# Substitutions in an antibody Fv against a Roseomonas DUF2171 domain-containing protein

Target, a DUF2171 domain-containing protein from Roseomonas (possibly a single domain): MVDTTMIQEGMAVVDCQGEALGSVDHLGAGRLLLRQGAGPVRPIPLSEVSEVRGEAVVLQLSRSEVQRLKQRPDRESHTEA

Starting Fv, with heavy (HC) and light (LC) chains each numbered sequentially: VH: QVQLQESGPGLVKPSETLSLTCTVSGFSDSDLNWHWVRQAPGKGLEWLGVILDEGYTAYNTPFTSRLTISVDTSKNQFSLKLSSVTAADTAVYYCARSENMVLEHWGQGTLVTVSS VL: EIVLTQSPDFQSVTPKEKVTITCRASQSVKRNLHWYQQKPDQSPKLLIKHASTLESGIPSRFSGSGSGTDFTLTINSLEAEDAATYYCQQTKNPLRTFGQGTKLEIK

In silico complex, binder last:
Amino acid sequence: MVDTTMIQEGMAVVDCQGEALGSVDHLGAGRLLLRQGAGPVRPIPLSEVSEVRGEAVVLQLSRSEVQRLKQRPDRESHTEA
Amino acid sequence: QVQLQESGPGLVKPSETLSLTCTVSGFSDSDLNWHWVRQAPGKGLEWLGVILDEGYTAYNTPFTSRLTISVDTSKNQFSLKLSSVTAADTAVYYCARSENMVLEHWGQGTLVTVSS
Amino acid sequence: EIVLTQSPDFQSVTPKEKVTITCRASQSVKRNLHWYQQKPDQSPKLLIKHASTLESGIPSRFSGSGSGTDFTLTINSLEAEDAATYYCQQTKNPLRTFGQGTKLEIK
Repeated sequence: MVDTTMIQEGMAVVDCQGEALGSVDHLGAGRLLLRQGAGPVRPIPLSEVSEVRGEAVVLQLSRSEVQRLKQRPDRESHTEA
Repeated sequence: QVQLQESGPGLVKPSETLSLTCTVSGFSDSDLNWHWVRQAPGKGLEWLGVILDEGYTAYNTPFTSRLTISVDTSKNQFSLKLSSVTAADTAVYYCARSENMVLEHWGQGTLVTVSS
Repeated sequence: EIVLTQSPDFQSVTPKEKVTITCRASQSVKRNLHWYQQKPDQSPKLLIKHASTLESGIPSRFSGSGSGTDFTLTINSLEAEDAATYYCQQTKNPLRTFGQGTKLEIK
């Protein structure tokens, strides 16, 4: 069971193979907002978090799978618990 | 109970590599959250870098070409290597561990002098 | 890169006075700003985490406030043992950098 309440802004985000993806910009509406530079954040559903280890968030997705997620998902993020 | 202890040579010659080890004990988990911080005599704290789980490292901008932080989890040790040192690298070097993004635990520090 | 600038660099203070130290970030760190105290010849010690949360065991005369780019550390009734150097640190981005420090000395 993954305890996502331990996730904080500034934590590192790595893919399922341990490759660095970026950092946590913020959390909201069941999603982690991934910062990969100065551009738009990439929402990652918290269900894709496989582990929180210290100050690193490990995803169950690979880098390529993360890259296929849209950087601006639809409006649903505000209505989810 | 939680302890961090820096070790390594106190004197390093210019242009050589400064090499330090931090030995860690008293933690109940295996999380990596290990930092190096230094402080030149009479100066402020300078964050050098961190090593986190999965081998993720982040280095402060001035050090990206000279600094390596690595871990030996079998020995509960992590290390710092800083190449091509000059007198400006003379400092007290601290190892530290973060919890909840803050540096809760610090070693006592070790002075490294860079001198011919 | 996020730069933290503290003010003042140095302050000579009288016991029992209220002391205010500021930290300004070059871009918003929201509440990801922490304060440390370092007494002479000692390792730094955490005082305030996440802008305003007092670390366990720290006297209540210490408090922190602020959000975004402007932060304040306050010592409400200075004691002689509070003579030290104080540092802010940000953790909004992975570089986790410190401010340059503020040294307090007793008059």

All structures and shifts in binding came from computation, not experiment.

## HC D53G and LC K92F

The candidate carrying HC D53G and LC K92F was predicted to bind more tightly than the starting Fv. In CDR-H2, glycine gave up a salt bridge to target R53. In CDR-L3, phenylalanine traded salt bridges with target E9 and D25 for packing against both and R35, which its backbone also hydrogen-bonded. LC K30 took over the pairing with target D25, perhaps making the trade affordable. Both substitutions entered the parent sequence.

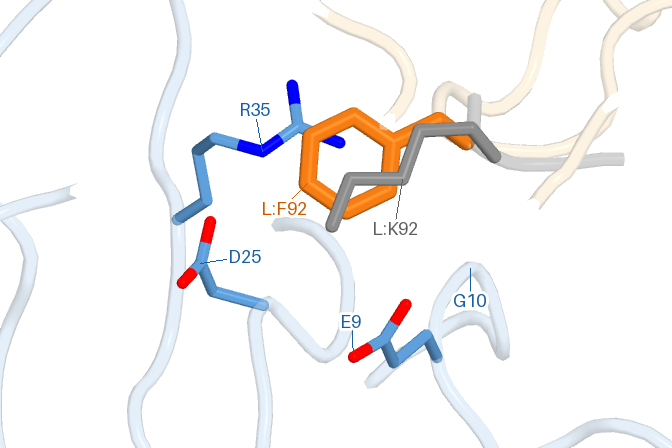
LC K92F beside target E9, D25 and R35, with the old side chain gray, the new one orange and target residues blue. The close-ups each come from a single predicted structure, whose polar contacts are dashed; some don't hold up in repeat predictions, and the text doesn't count them.

## HC S30G, HC S98L and LC N93D

Combining HC S30G, HC S98L and LC N93D brought a large predicted loss, with no reliable pose. HC S30 and LC N93 had contributed little contact, but HC S98 in CDR-H3 had hydrogen-bonded to target E55, which a leucine side chain cannot do.

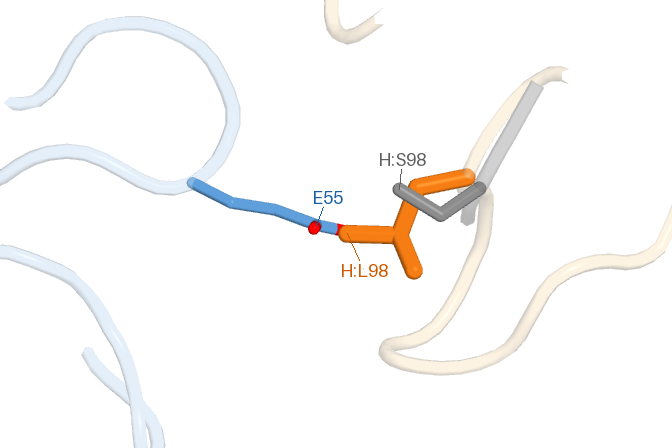
HC S98L near target E55, overlaid on the parent's pose.

## LC F92A and LC N93S

With LC F92A and LC N93S, the candidate badly underperformed in silico and could not be placed confidently. Alanine removed the ring that had lain against target E9, D25 and R35, a likelier cause than losing LC N93's glancing contact with target R35.

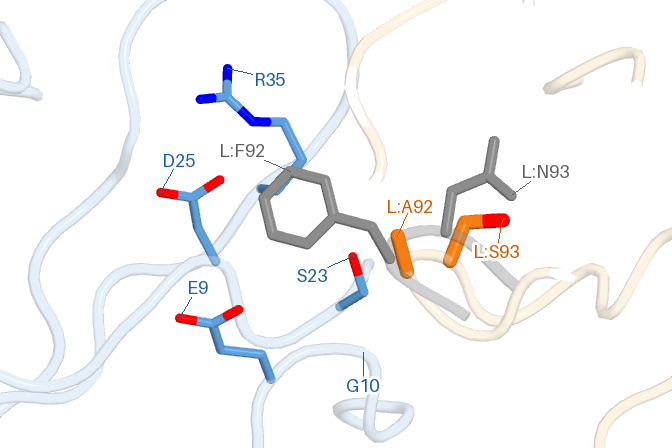
LC F92A and LC N93S beside target E9, S23, D25 and R35.

## HC G53F and HC N100T

The predicted effect of HC G53F with HC N100T was strongly negative, and no dependable pose emerged. Phenylalanine may have crowded target R53 and A56, which glycine had only brushed, while threonine replaced a CDR-H3 hydrogen-bond partner of target Q8.

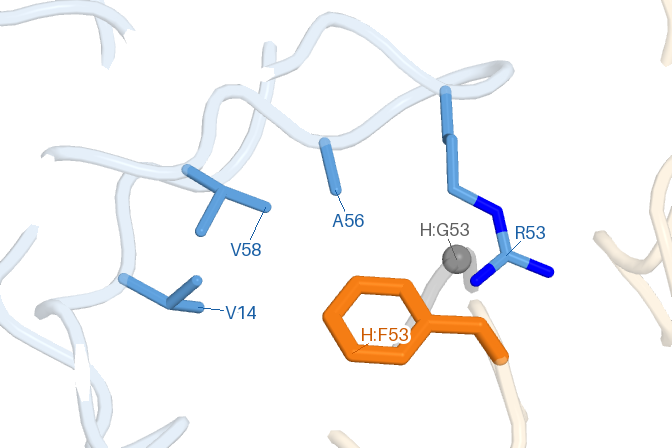
HC G53F among target V14, R53, A56 and V58.

## HC G53A and LC F92V

The candidate with HC G53A and LC F92V was predicted to bind far more weakly. Alanine, like glycine, hardly reached target R53. Valine lost the ring's contacts with target E9, D25 and R35, suggesting that a short hydrophobic group was insufficient. HC packing against target G54 and V58 also diminished.

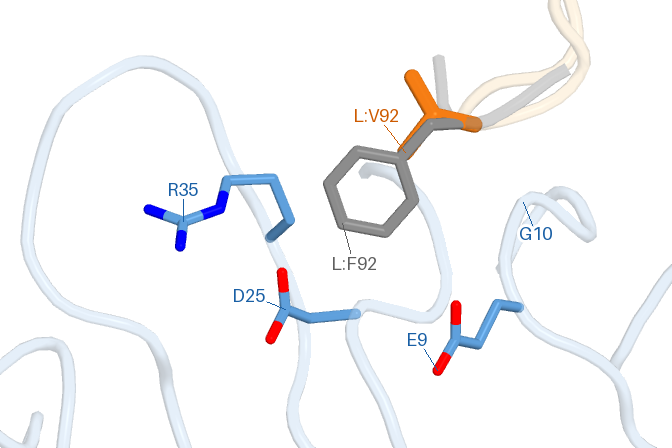
LC F92V beside target E9, G10, D25 and R35.

## HC S30W and LC P94H

A large predicted loss followed HC S30W and LC P94H. In CDR-H1, neither serine nor tryptophan made steady contact. Histidine lost proline's packing against target S23, and LC F92 stopped packing against target E9, possibly because CDR-L3 shifted.

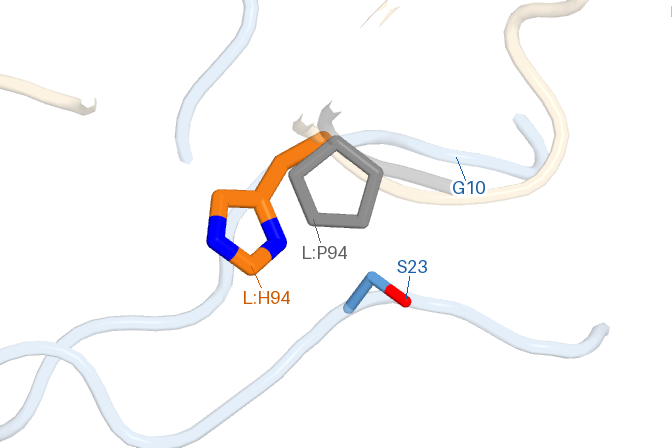
LC P94H next to target G10 and S23.

## HC N33R, HC G53K and LC F92R

Together, HC N33R, HC G53K and LC F92R had a sharply negative predicted effect, leaving the pose uncertain. HC N33 had nestled against target G54 and E55 and bonded to the latter's backbone, a fit arginine might not reproduce. The other new positive charges may have been repelled by target R53 and R35.

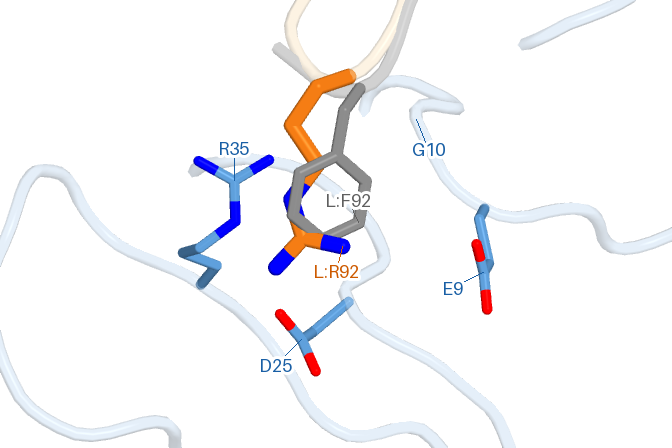
LC F92R near target E9, D25 and R35, overlaid on the parent's pose.

## LC K30R and LC T91S

LC K30R with LC T91S outperformed the parent sequence in silico. In CDR-L1, arginine kept lysine's bonds to target D25 and added a salt bridge to E9, plausibly because its broad guanidinium group could span both acids. However, it lay near the like-charged target R35, and LC F92 lost some packing. Serine, like threonine, only grazed target E9 and G10. Both substitutions were kept.

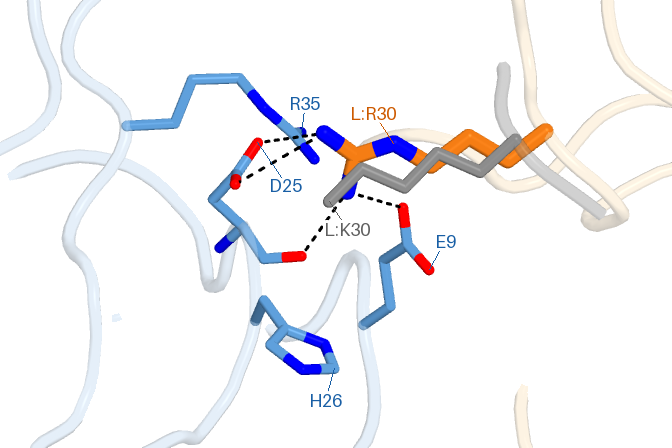
LC K30R among target E9, D25, H26 and R35.

## LC R30H, LC N32Y and LC F92Q

Much weaker binding was predicted for LC R30H, LC N32Y and LC F92Q, with no trustworthy pose. The replaced residues had supplied, respectively, salt bridges to target E9 and D25, a hydrogen bond to E9 and packing against R35. Mostly neutral histidine was probably a poor stand-in for arginine.

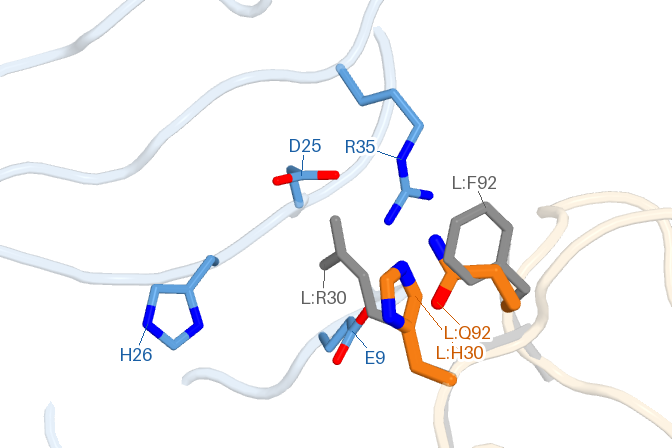
LC R30H and LC F92Q near target E9, D25 and R35, overlaid on the parent's pose.

## HC L52S and LC R30Y

HC L52S and LC R30Y produced a steep predicted loss, and the complex could not be modelled confidently. Serine shortened a CDR-H2 side chain that had rested against target E55, and tyrosine lacked the charge to pair with target E9 and D25. Either could have been responsible.

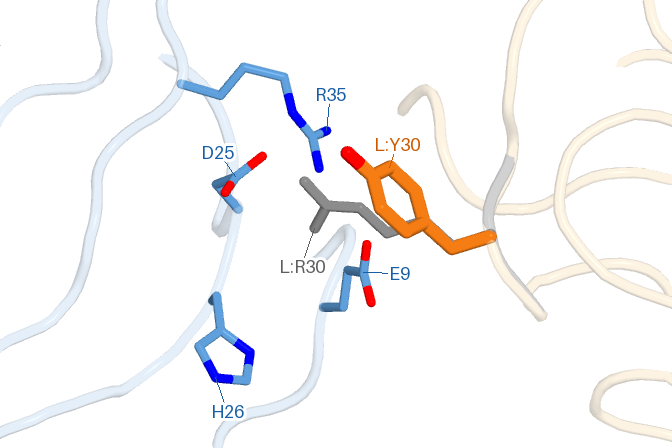
LC R30Y near target E9, D25 and R35, overlaid on the parent's pose.

## HC E99N and HC N100T

The candidate bearing HC E99N and HC N100T underperformed by a wide margin in silico. HC position 99 remained marginal to target E55, while threonine lost asparagine's hydrogen bond to target Q8. These small contact changes did not fully explain so large a drop.

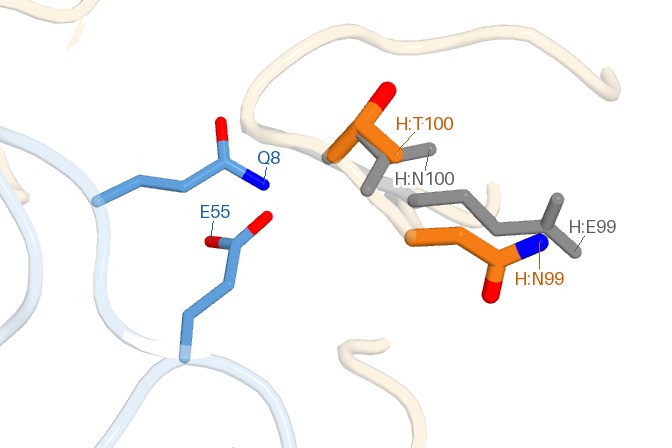
HC E99N and HC N100T beside target Q8 and E55.

## HC S98V and LC R96N

For HC S98V with LC R96N, the predicted effect was severely negative, and no convincing pose was found. Serine had hydrogen-bonded to target E55 and arginine had formed a salt bridge with it, so the carboxylate presumably lost partners from both chains at once.

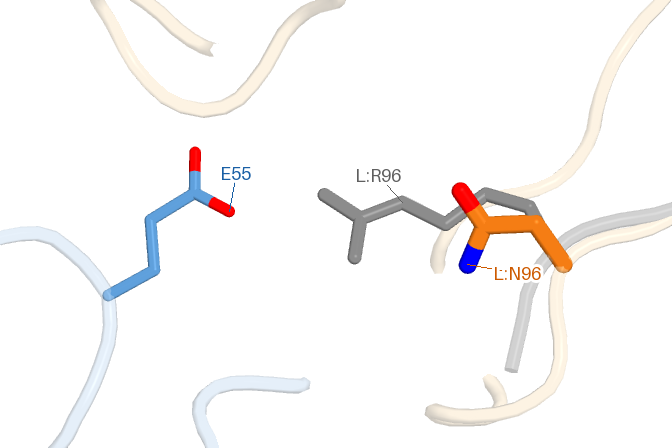
LC R96N near target E55, overlaid on the parent's pose.

## HC D31W and HC S98H

Introducing HC D31W and HC S98H led to a major predicted loss and an unresolved pose. HC D31 had lain against target R53 and G54, bonding to the latter's backbone. Tryptophan may have been too bulky there, or histidine too large to mimic serine's bond to target E55.

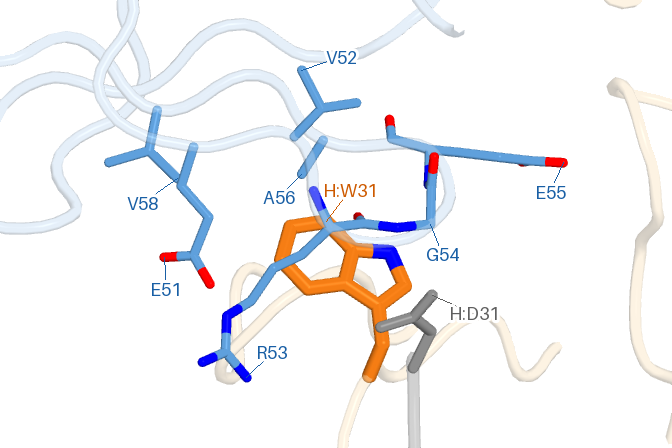
HC D31W near target R53, G54 and E55, overlaid on the parent's pose.

## HC A58I, LC N93D and LC P94A

HC A58I, LC N93D and LC P94A yielded a predicted gain. Aspartate turned a faint contact with target S23 into a hydrogen bond. Alanine kept proline's packing against target A12 and added a backbone bond to S23, perhaps through the amide hydrogen that proline lacks. Isoleucine just reached target A12 and A20, while HC Y56 moved from those residues to target G18 and V58. All three were carried forward, which suggested that LC N93D had not driven the earlier loss alongside HC S30G and S98L.

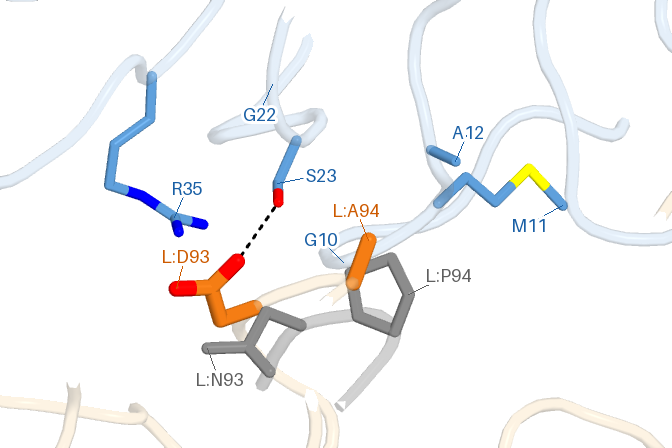
LC N93D and LC P94A beside target A12, S23 and R35.

## LC F92L and LC D93N

With LC F92L and LC D93N, the Fv was predicted to bind much more weakly. Leucine still packed against target D25 and R35 but missed E9, and its backbone bond switched from R35 to S23. Asparagine lost aspartate's hydrogen bond to target S23. The two effects could not be separated.

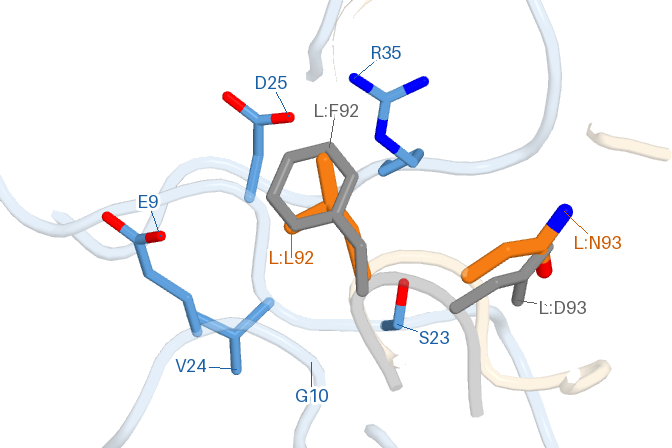
LC F92L and LC D93N beside target E9, S23, D25 and R35.

## HC G55K and LC N32H

The predicted effect of HC G55K with LC N32H was positive. Where glycine had made no steady contact, lysine packed against target R53, presumably through its hydrocarbon stem given their like charges. HC G53 and Y56 also gained contacts with that arginine, although HC D31 lost its salt bridge to it. In CDR-L1, histidine preserved the hydrogen bond to target E9 and added packing. Both joined the parent sequence.

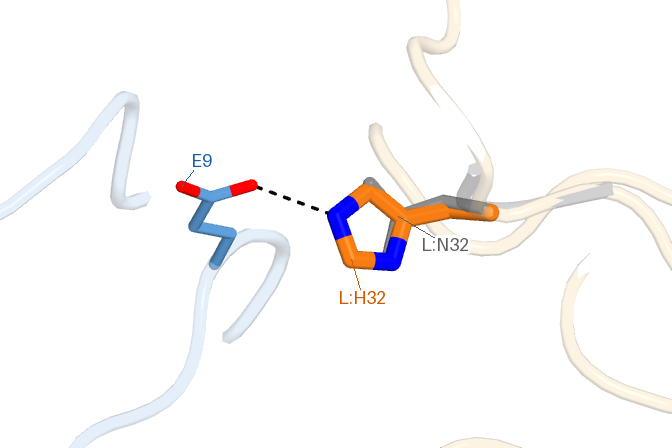
LC N32H next to target E9.

## HC K55Y and HC M101Y

HC K55Y with HC M101Y greatly underperformed in silico. The first tyrosine still lay against target R53. The second, in CDR-H3, kept methionine's contacts with target M11 and E55 but exchanged G10 for Q8, while LC R96 gained a bond to the target G10 backbone. The contacts offered no clear reason for the loss.

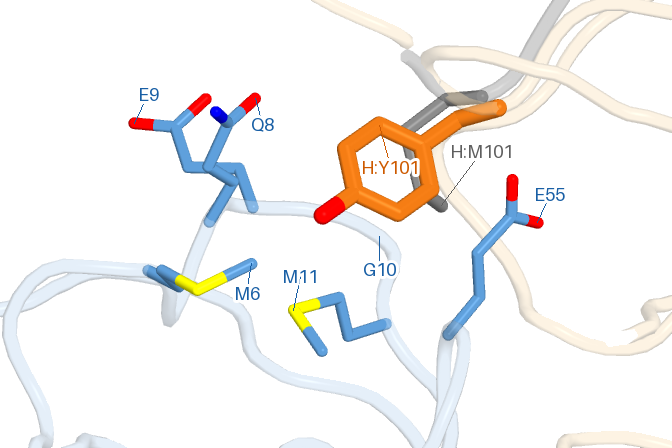
HC M101Y among target Q8, G10, M11 and E55.

## The final design and what the target wants

The best design combined HC D53G, G55K and A58I with LC K30R, N32H, T91S, K92F, N93D and P94A. It had a confidently modelled interface and was predicted to bind far more tightly than the starting Fv.

Final sequence: VH: QVQLQESGPGLVKPSETLSLTCTVSGFSDSDLNWHWVRQAPGKGLEWLGVILGEKYTIYNTPFTSRLTISVDTSKNQFSLKLSSVTAADTAVYYCARSENMVLEHWGQGTLVTVSS VL: EIVLTQSPDFQSVTPKEKVTITCRASQSVRRHLHWYQQKPDQSPKLLIKHASTLESGIPSRFSGSGSGTDFTLTINSLEAEDAATYYCQQSFDALRTFGQGTKLEIK

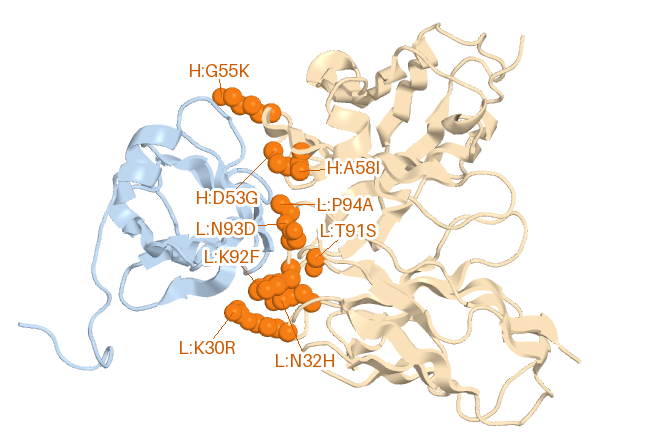
The final complex, with the target pale blue, the binder pale orange and substituted side chains as orange spheres.

No substitution was tested alone, so individual preferences remained inferences. Around target E55, the predictions favored keeping small polar partners at HC N33 and S98, a positive charge at LC R96, and aliphatic packing from HC L52 and M101.

At target E9, D25 and R35, they favored arginine at LC 30 to bridge the acids, a hydrogen-bonding histidine at LC 32 and phenylalanine at LC 92 to cover all three. Target S23 was best served by LC D93 and the backbone of LC A94. Along target A12, V14, R53 and V58, the preference was for packing from HC K55, Y56 and I58, with glycine at HC 53.

The predictions argued against removing the polar partners of target Q8, E9, D25 or E55, enlarging HC G53 or S98, and replacing LC F92 with an aliphatic or polar side chain.